The target was a NUDIX hydrolase from Actinomycetes, possibly a single domain of it: MKTCDNTSVGIVITDHQGRYLMFDRATFPPGTAPAAGHIDDHGTAEDAGRAEVEEELGLTVTGLTHVTGGWRDNPCRRLPGARSTGHCHEWTVYRAIVTGDLTPSAHETKNVRWITPDALQELADRTVAYAQGRIADAEFEAAPGIERVWMQWLANIAAFNTSPDDLRRVDQLTR

The starting binder was a nanobody: QVQLVESGGGLVQPGRSLRLSCAASGYTRIIQNMAWYRQAPGKQRELVASITLFGETYYADSVKGRFTISRDNGKNTVYLQMNSLKPEDTAVYYCNVNSSDYWGQGTQVTVSS

Here is the predicted structure of the unmutated complex.
Amino acid sequence: MKTCDNTSVGIVITDHQGRYLMFDRATFPPGTAPAAGHIDDHGTAEDAGRAEVEEELGLTVTGLTHVTGGWRDNPCRRLPGARSTGHCHEWTVYRAIVTGDLTPSAHETKNVRWITPDALQELADRTVAYAQGRIADAEFEAAPGIERVWMQWLANIAAFNTSPDDLRRVDQLTR
Amino acid sequence: QVQLVESGGGLVQPGRSLRLSCAASGYTRIIQNMAWYRQAPGKQRELVASITLFGETYYADSVKGRFTISRDNGKNTVYLQMNSLKPEDTAVYYCNVNSSDYWGQGTQVTVSS
């Protein structure tokens, strides 16, 4: 089992029609999310991002732009690293344009799909509704919205619209 | 109700220019992406150009260097400047927002001598 390096690279893949490539996470925490991974020994965050897209989705990055990032507390299944927490990561989030045929790796992804901006808004609204207490835990686990950490990154790039108060409620979720 | 209204088409000689516009109304969500598609008789509708909210553009290879997409976010309007028109550009041109299912009637562009 690898040691956590307290990093995360996130890759928001868009196509030329403005759709987002996302998938349902097969592991905890549940929810719809873009590709992500640790930097490990890939070199730069950009190198890691390109590698994650190829490894998880079988796609080749043709454009890559750093769009957001920062420290977040989020679950990690690796051993604690040199930073003793193992539960926090410095995120570097890119927007990517890709080419090639989608060939997803099954062990971390389910239901990989291109999501329109309007459909992404609906998923965001579902996570907000859960944070507001309008959806019960069991109901949300059966059909989650956007995974919690990604609500912050996608909001930062205006991928959907929500109020600052609701975004703070989502940030306070423990699941 | 959502409406997309394309305008600016016409009949022009090869080598000439046209400027298309499309206004989106009744759309209450953030318009992340605006795009132009075209459809020639007997062919499938194809993406010509797109532009994001932040100004990032895409062009099909067949129009690259000749067409320029732009948008006015205050008016929810997208434009297509079409220079050096060729007979192969003859089609009905449609705009689209957010890869939605909403379509207007389009505007005919005919390039013929």
């Amino acid at each position: 089992m690898k040691t956590c390096d307290n990093t995360s690279v996130g890759i928001v893949i868009t196509d030329h029609q403005g759709r987002y490539l996302m998938f349902d996470r097969a592991t905890f925490p549940p929810g719809t999310a873009p590709a992500a991974g640790h930097i490990d020994d890939h070199g730069t965050a950009e190198d890691a991002g390109r590698a994650e897209v190829e490894e998880e989705l079988g796609l080749t990055v043709t454009g890559l732009t750093h769009v957001t990032g920062g420290w977040r507390d989020n679950p990690c299944r690796r051993l604690p690293g040199a930073r003793s927490t193992g539960h926090c990561h410095e995120w570097t989030v890119y927007r990517a344009i890709v080419t090639g045929d989608l060939t997803p790796s099954a062990h971390e992804t389910k239901n990989v799909r291109w999501i329109t901006p309007d459909a992404l808004q609906e998923l965001a609204d579902r996570t907000v509704a859960y944070a507001q207490g309008r959806i019960a835990d069991a109901e949300f686990e059966a059909a989650p919205g956007i995974e919690r950490v990604w609500m912050q990154w996608l909001a930062n790039i205006a991928a959907f619209n929500t109020s600052p108060d609701d975004l703070r409620r989502v940030d306070q979720l423990t699941r | 109700q959502v409406q997309l209204v394309e305008s600016g088409g016409g009949l022009v000689q090869p080598g000439r220019s046209l400027r298309l516009s499309c206004a989106a109304s009744g759309y209450t969500r953030i318009i992340q992406n605006m795009a132009w598609y075209r459809q020639a008789p007997g062919k499938q509708r194809e993406l010509v150009a797109s532009i994001t909210l932040f100004g990032e553009t895409y062009y099909a290879d067949s129009v690259k260097g000749r067409f320029t997409i732009s948008r006015d976010n205050g008016k929810n309007t997208v434009y297509l400047q079409m220079n050096s028109l060729k007979p192969e550009d003859t089609a009905v041109y449609y705009c689209n927002v957010n890869s939605s299912d909403y379509w207007g009637q389009g505007t005919q562009v005919t390039v013929s001598s």

The site combined target loops (His16, Gln17 and Ala158 to Asn161), helical residues (including Pro117, Asp118 and Glu122) and strand residues (Gly18, Arg19 and Arg95). All three nanobody CDRs touched it, as did framework Leu47. Numbering runs sequentially along each chain and follows no antibody scheme. All structures and changes in binding were computed, and none was checked by experiment. Each mutant was made from the best design so far, called the template, and every substitution was in the binder.

Of the starting template and its p.Arg29Tyr mutant, the better predicted binder was the template. Arg29, in CDR1, had formed salt bridges with target Asp118 and Glu122 and a hydrogen bond to the Asp118 backbone. The mutant could not be placed reliably, plausibly because neutral tyrosine cannot form salt bridges.

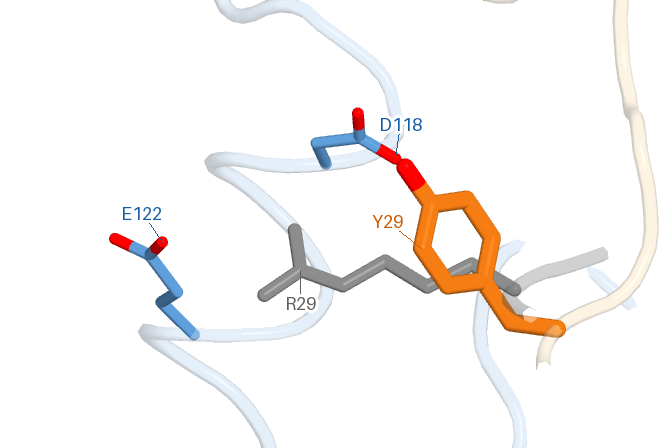
The p.Arg29Tyr substitution is overlaid on the template's pose near target Asp118 and Glu122, with the old side chain gray, the new one orange and the target blue. In every panel, a dashed line is a polar contact in that particular model; some don't hold up in repeat predictions, and the text doesn't count them.

The next mutant paired p.Ser50Thr with p.Phe54Asp in CDR2, and predicted binding worsened sharply. Ser50 had hydrogen-bonded to the backbone of target His16, while Phe54 had grazed target Ile157 and Ala158. No dependable pose emerged. A charge beside those nonpolar residues may have been unwelcome, but the pair did not reveal each substitution's share.

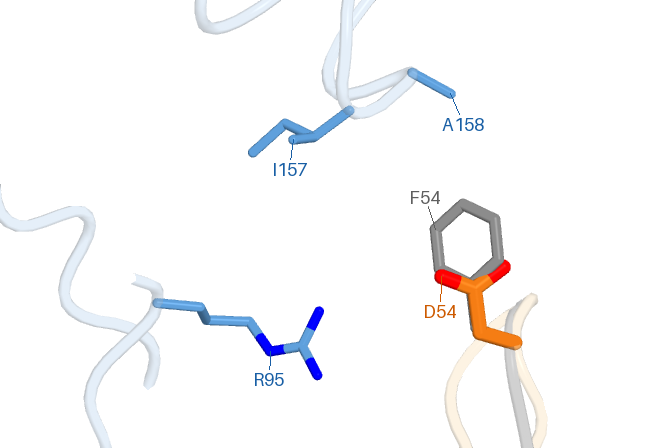
The p.Phe54Asp substitution is overlaid on the template's pose near target Arg95, Ile157 and Ala158.

Modeling suggested that, upon p.Tyr58Phe and p.Asn98Glu, the binder lost much of its affinity, and its position became uncertain. Tyr58, in CDR2, had rested against target His16. Asn98, in CDR3, had touched target Pro117 and hydrogen-bonded to Asp118. Glutamate could have repelled that aspartate, although the loss of the tyrosine hydroxyl may also have mattered.

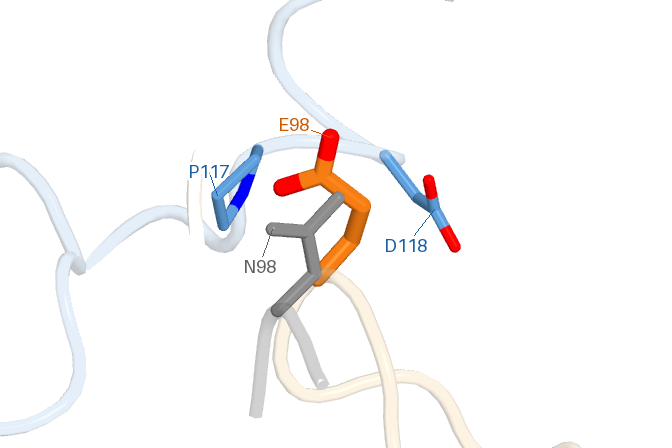
The p.Asn98Glu substitution is shown with target Pro117 and Asp118.

Between the template and the mutant carrying p.Gln32Met and p.Phe54Tyr, the predictions strongly preferred the template. Gln32, in CDR1, had lain against target Pro117 and Ala159 and hydrogen-bonded to the Ala158 backbone. Methionine has no equivalent polar tip, which may explain why no convincing complex was found, but the hydroxyl added at position 54 could have contributed.

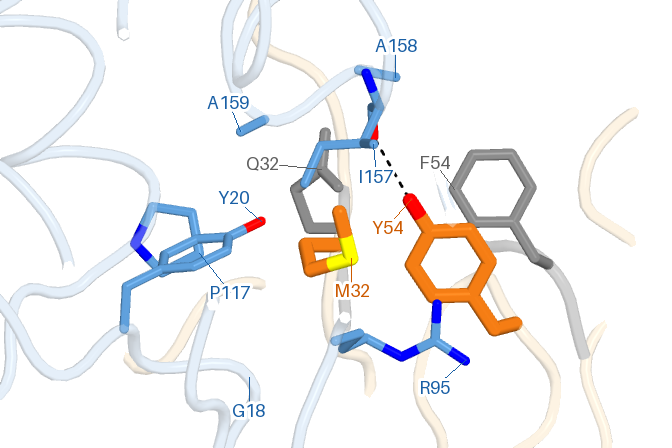
The p.Gln32Met and p.Phe54Tyr substitutions are shown with target residues including Pro117, Ala158 and Ala159.

With p.Ile30Met and p.Asn33Tyr, both in CDR1, predicted binding improved. Ile30 had touched only target Asn161, whereas the longer Met30 also reached Ala158 and Phe160. Tyr33 kept the contacts that Asn33 had made with target Gln17 and Gly18, added His16, and moved the backbone hydrogen bond from Gln17 to His16. Binder Arg29, Gln32 and Phe54 gained contacts too. Broader coverage of both target loops probably helped, though neither substitution could be credited alone. This mutant became the template.

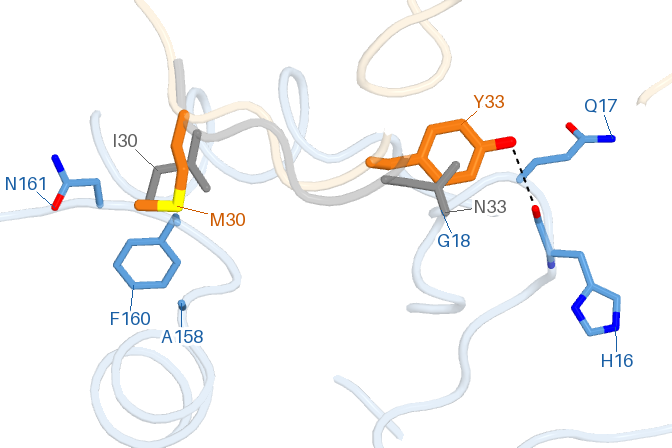
The p.Ile30Met and p.Asn33Tyr substitutions are shown with target His16, Gln17, Gly18, Ala158, Phe160 and Asn161.

Upon p.Tyr58Arg, the binder was predicted to lose substantial affinity. A flexible, charged chain replaced the ring that had leaned on target His16, and no trustworthy pose remained. Because this substitution stood alone, it showed that position 58 was sensitive, perhaps because tyrosine offered the histidine a flat surface.

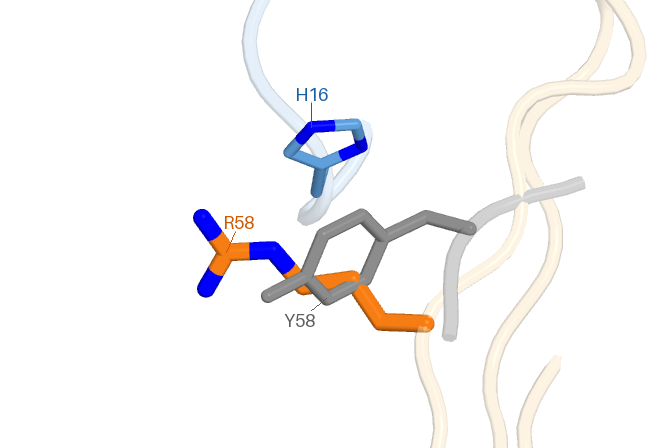
The p.Tyr58Arg substitution is shown with target His16.

Of the template and the p.Met30Pro mutant, the better predicted binder was the mutant. Pro30 gave up methionine's contacts with target Ala158 and Phe160, but stayed against Asn161 and hydrogen-bonded to it through its own backbone. Neighboring Arg29 shifted, trading its salt bridge with target Glu122 for one with Asp125. Proline restricts the backbone, so it may have favored a useful CDR1 shape, though the contacts alone did not explain the gain. The mutant was carried forward as the template.

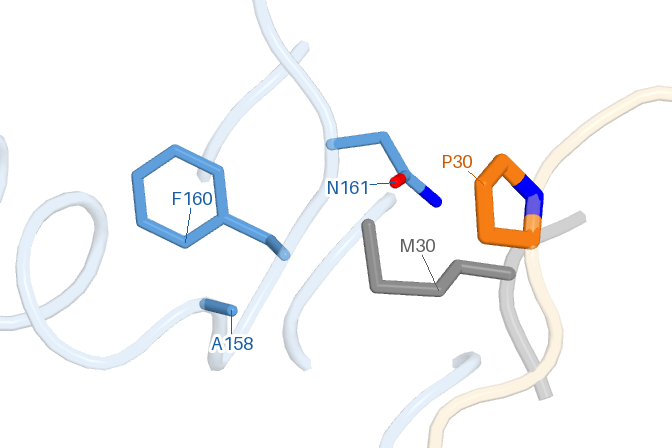
The p.Met30Pro substitution is shown with target Ala158, Phe160 and Asn161.

When p.Gln32Lys was combined with p.Tyr33His, computed binding improved. Lys32 kept glutamine's contact with target Pro117, touched Phe160 instead of Ala159, and hydrogen-bonded to Asn161 and the Ala158 backbone. His33 hydrogen-bonded to the backbones of target His16, Gln17 and Gly18, where tyrosine had bonded only to His16. Binder Arg29 regained its salt bridge with Glu122, while Pro30 lost its hydrogen bond. Both new side chains seemed suited to exposed backbone, though their effects were not separated. This became the new template.

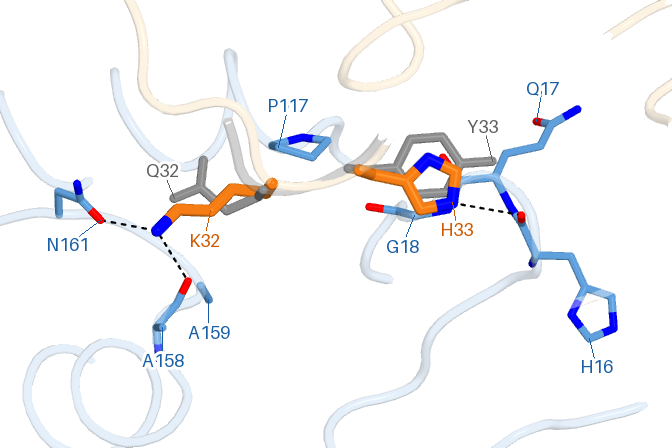
The p.Gln32Lys and p.Tyr33His substitutions are shown with target residues including His16, Gln17, Gly18, Pro117, Ala158 and Asn161.

Modeling indicated that p.Tyr58Leu together with p.Asn98Thr cost a great deal of affinity and left the binding position unresolved. Leucine removed the ring beside target His16, and the shorter threonine may have been unable to reproduce asparagine's hydrogen bond to target Asp118. Either could have been responsible.

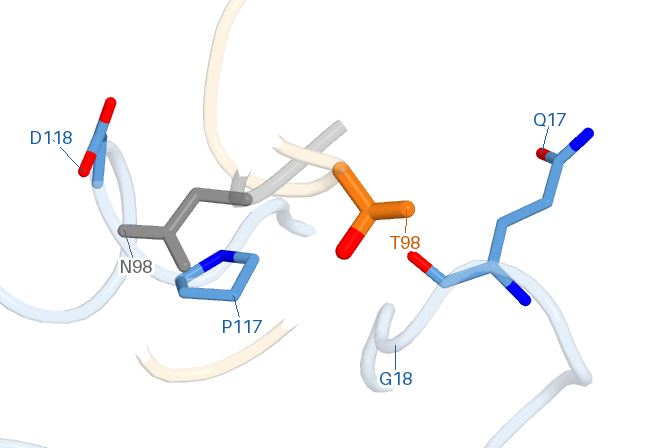
The p.Asn98Thr substitution is overlaid on the template's pose near target Gln17, Gly18, Pro117 and Asp118.

Set against the p.Ser50Met mutant, the template was by far the better predicted binder. Methionine was larger and lacked the hydroxyl with which serine could bond to the target's His16 backbone. The mutant found no credible pose, consistent with a tight, polar spot.

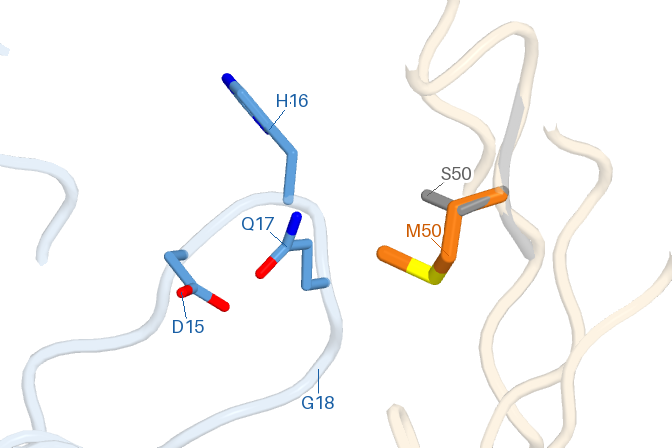
The p.Ser50Met substitution is overlaid on the template's pose near target Asp15, His16, Gln17 and Gly18.

For p.Ser50Thr, now tested alone, predicted binding worsened, though less severely than with methionine. Thr50 preserved the hydrogen bond to the target's His16 backbone, but binder His33 lost its bond to the Gln17 backbone. The extra methyl group may have disturbed this network, a reminder that even a conservative substitution can act through another residue.

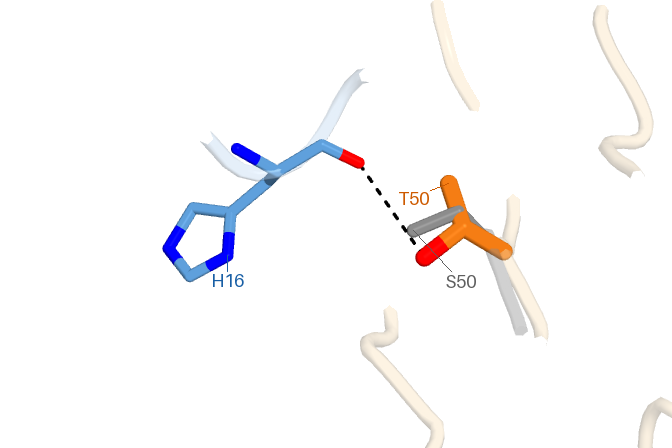
The p.Ser50Thr substitution is shown with target His16.

Upon p.Tyr27Phe and p.Arg29Thr in CDR1, modelled affinity fell steeply. Tyr27 had touched and hydrogen-bonded to target Asp118, but Phe27 made no lasting contact. Thr29 only brushed target Asn161, without arginine's salt bridge to Glu122. Removing both a hydroxyl and a positive charge apparently loosened the hold on the acidic helix.

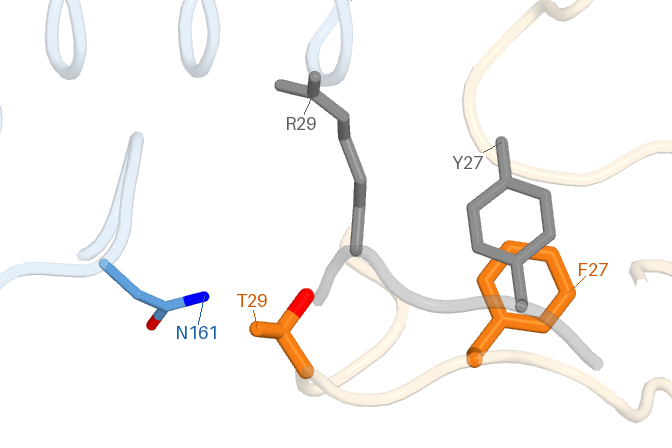
The p.Tyr27Phe and p.Arg29Thr substitutions are shown near target Asn161, with the template overlaid on the mutant's pose.

Of the template and the mutant bearing p.Arg29Gln and p.Ser99Val, the template was expected to bind much better. Gln29 made no persistent contact with the target. Ser99, in CDR3, had hydrogen-bonded to the backbone of target Gln17 and touched Arg19, whereas Val99 lay against target Val67 and Arg95 in a different pose. Losing two polar anchors may have let the nanobody shift, so the new contacts did not signal a better fit.

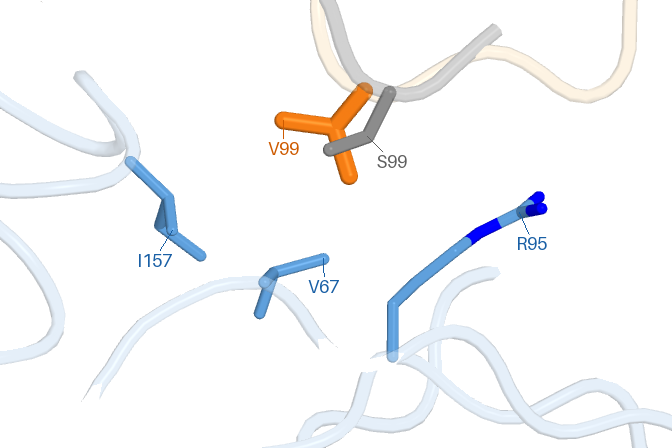
The p.Ser99Val substitution is shown near target Val67, Arg95 and Ile157, with the template overlaid on the mutant's pose.

With p.Lys32Tyr and p.His33Tyr, predicted binding deteriorated markedly, and the complex could not be modelled with confidence. Lys32 and His33 had hydrogen-bonded to both target loops. Since Tyr33 had been accommodated in earlier templates, suspicion fell on the bulky ring at position 32, or on two tyrosines side by side.

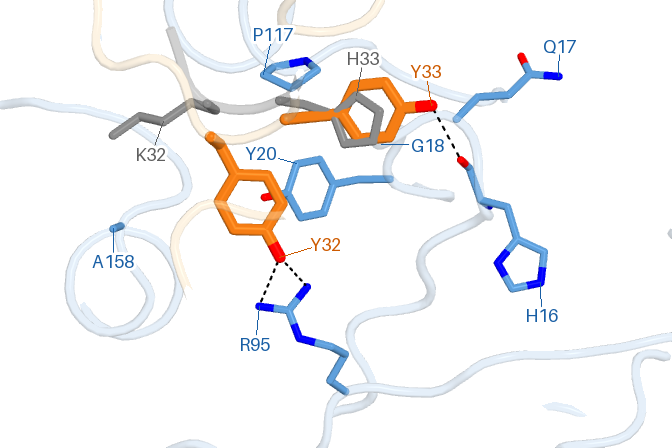
The p.Lys32Tyr and p.His33Tyr substitutions are shown with target residues including His16, Gln17, Gly18, Pro117 and Ala158.

Modeling suggested that, upon p.Pro30Glu, the binder roughly retained its affinity. Pro30 had rested against target Gln121 and Asn161, while Glu30 hydrogen-bonded to Asn161. Binder Tyr27 and Lys32 lost their close fit against target Asp118 and Phe160, respectively. These changes may have balanced out, and they showed that rigidity at position 30 was not essential. The template kept its proline.

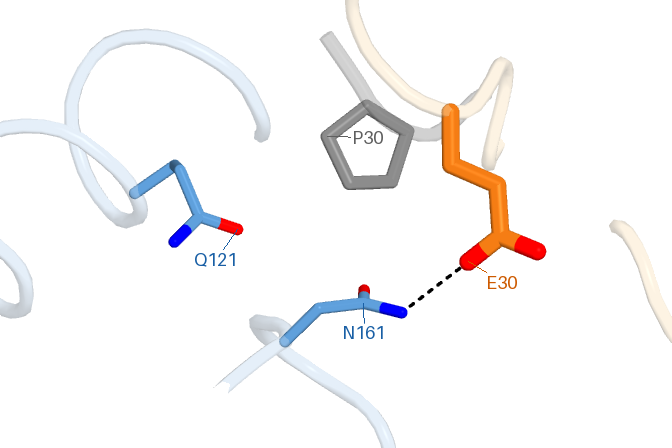
The p.Pro30Glu substitution is shown with target Gln121 and Asn161.

The best design overall carried p.Ile30Pro, p.Gln32Lys and p.Asn33His, all in CDR1. It had a confidently modelled interface and was predicted to bind far better than the starting nanobody: QVQLVESGGGLVQPGRSLRLSCAASGYTRPIKHMAWYRQAPGKQRELVASITLFGETYYADSVKGRFTISRDNGKNTVYLQMNSLKPEDTAVYYCNVNSSDYWGQGTQVTVSS

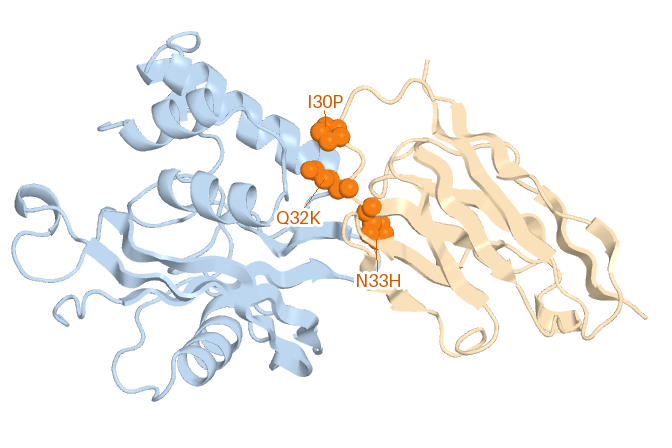
The whole final complex is shown with the target pale blue, the binder pale orange and the side chains that differ from the start as orange spheres.

For this target, the predictions favored a binder that held three patches at once. At the acidic helix, they favored a positive Arg29 beside target Asp118 and Glu122, with Tyr27 and Asn98 hydrogen-bonding to Asp118. Along target His16 to Gly18, they favored backbone hydrogen bonds from a compact polar ring, His33, and from the small Ser50 and Ser99, with the aromatic Tyr58 against His16. At target Ala158 to Asn161, they favored a long, slender side chain with a polar tip, Lys32, and either proline or glutamate at position 30. Binder Tyr37, Leu47 and Glu56 also met target Gln17, His16 and Arg95, respectively, but were never varied.

The clearest things to avoid, each predicted from a single substitution, were tyrosine in place of Arg29, larger side chains at position 50 and arginine in place of Tyr58. Paired substitutions also argued, less directly, against removing the hydroxyls of Tyr27 or Ser99, replacing Asn98 or Phe54, and putting methionine or tyrosine at position 32.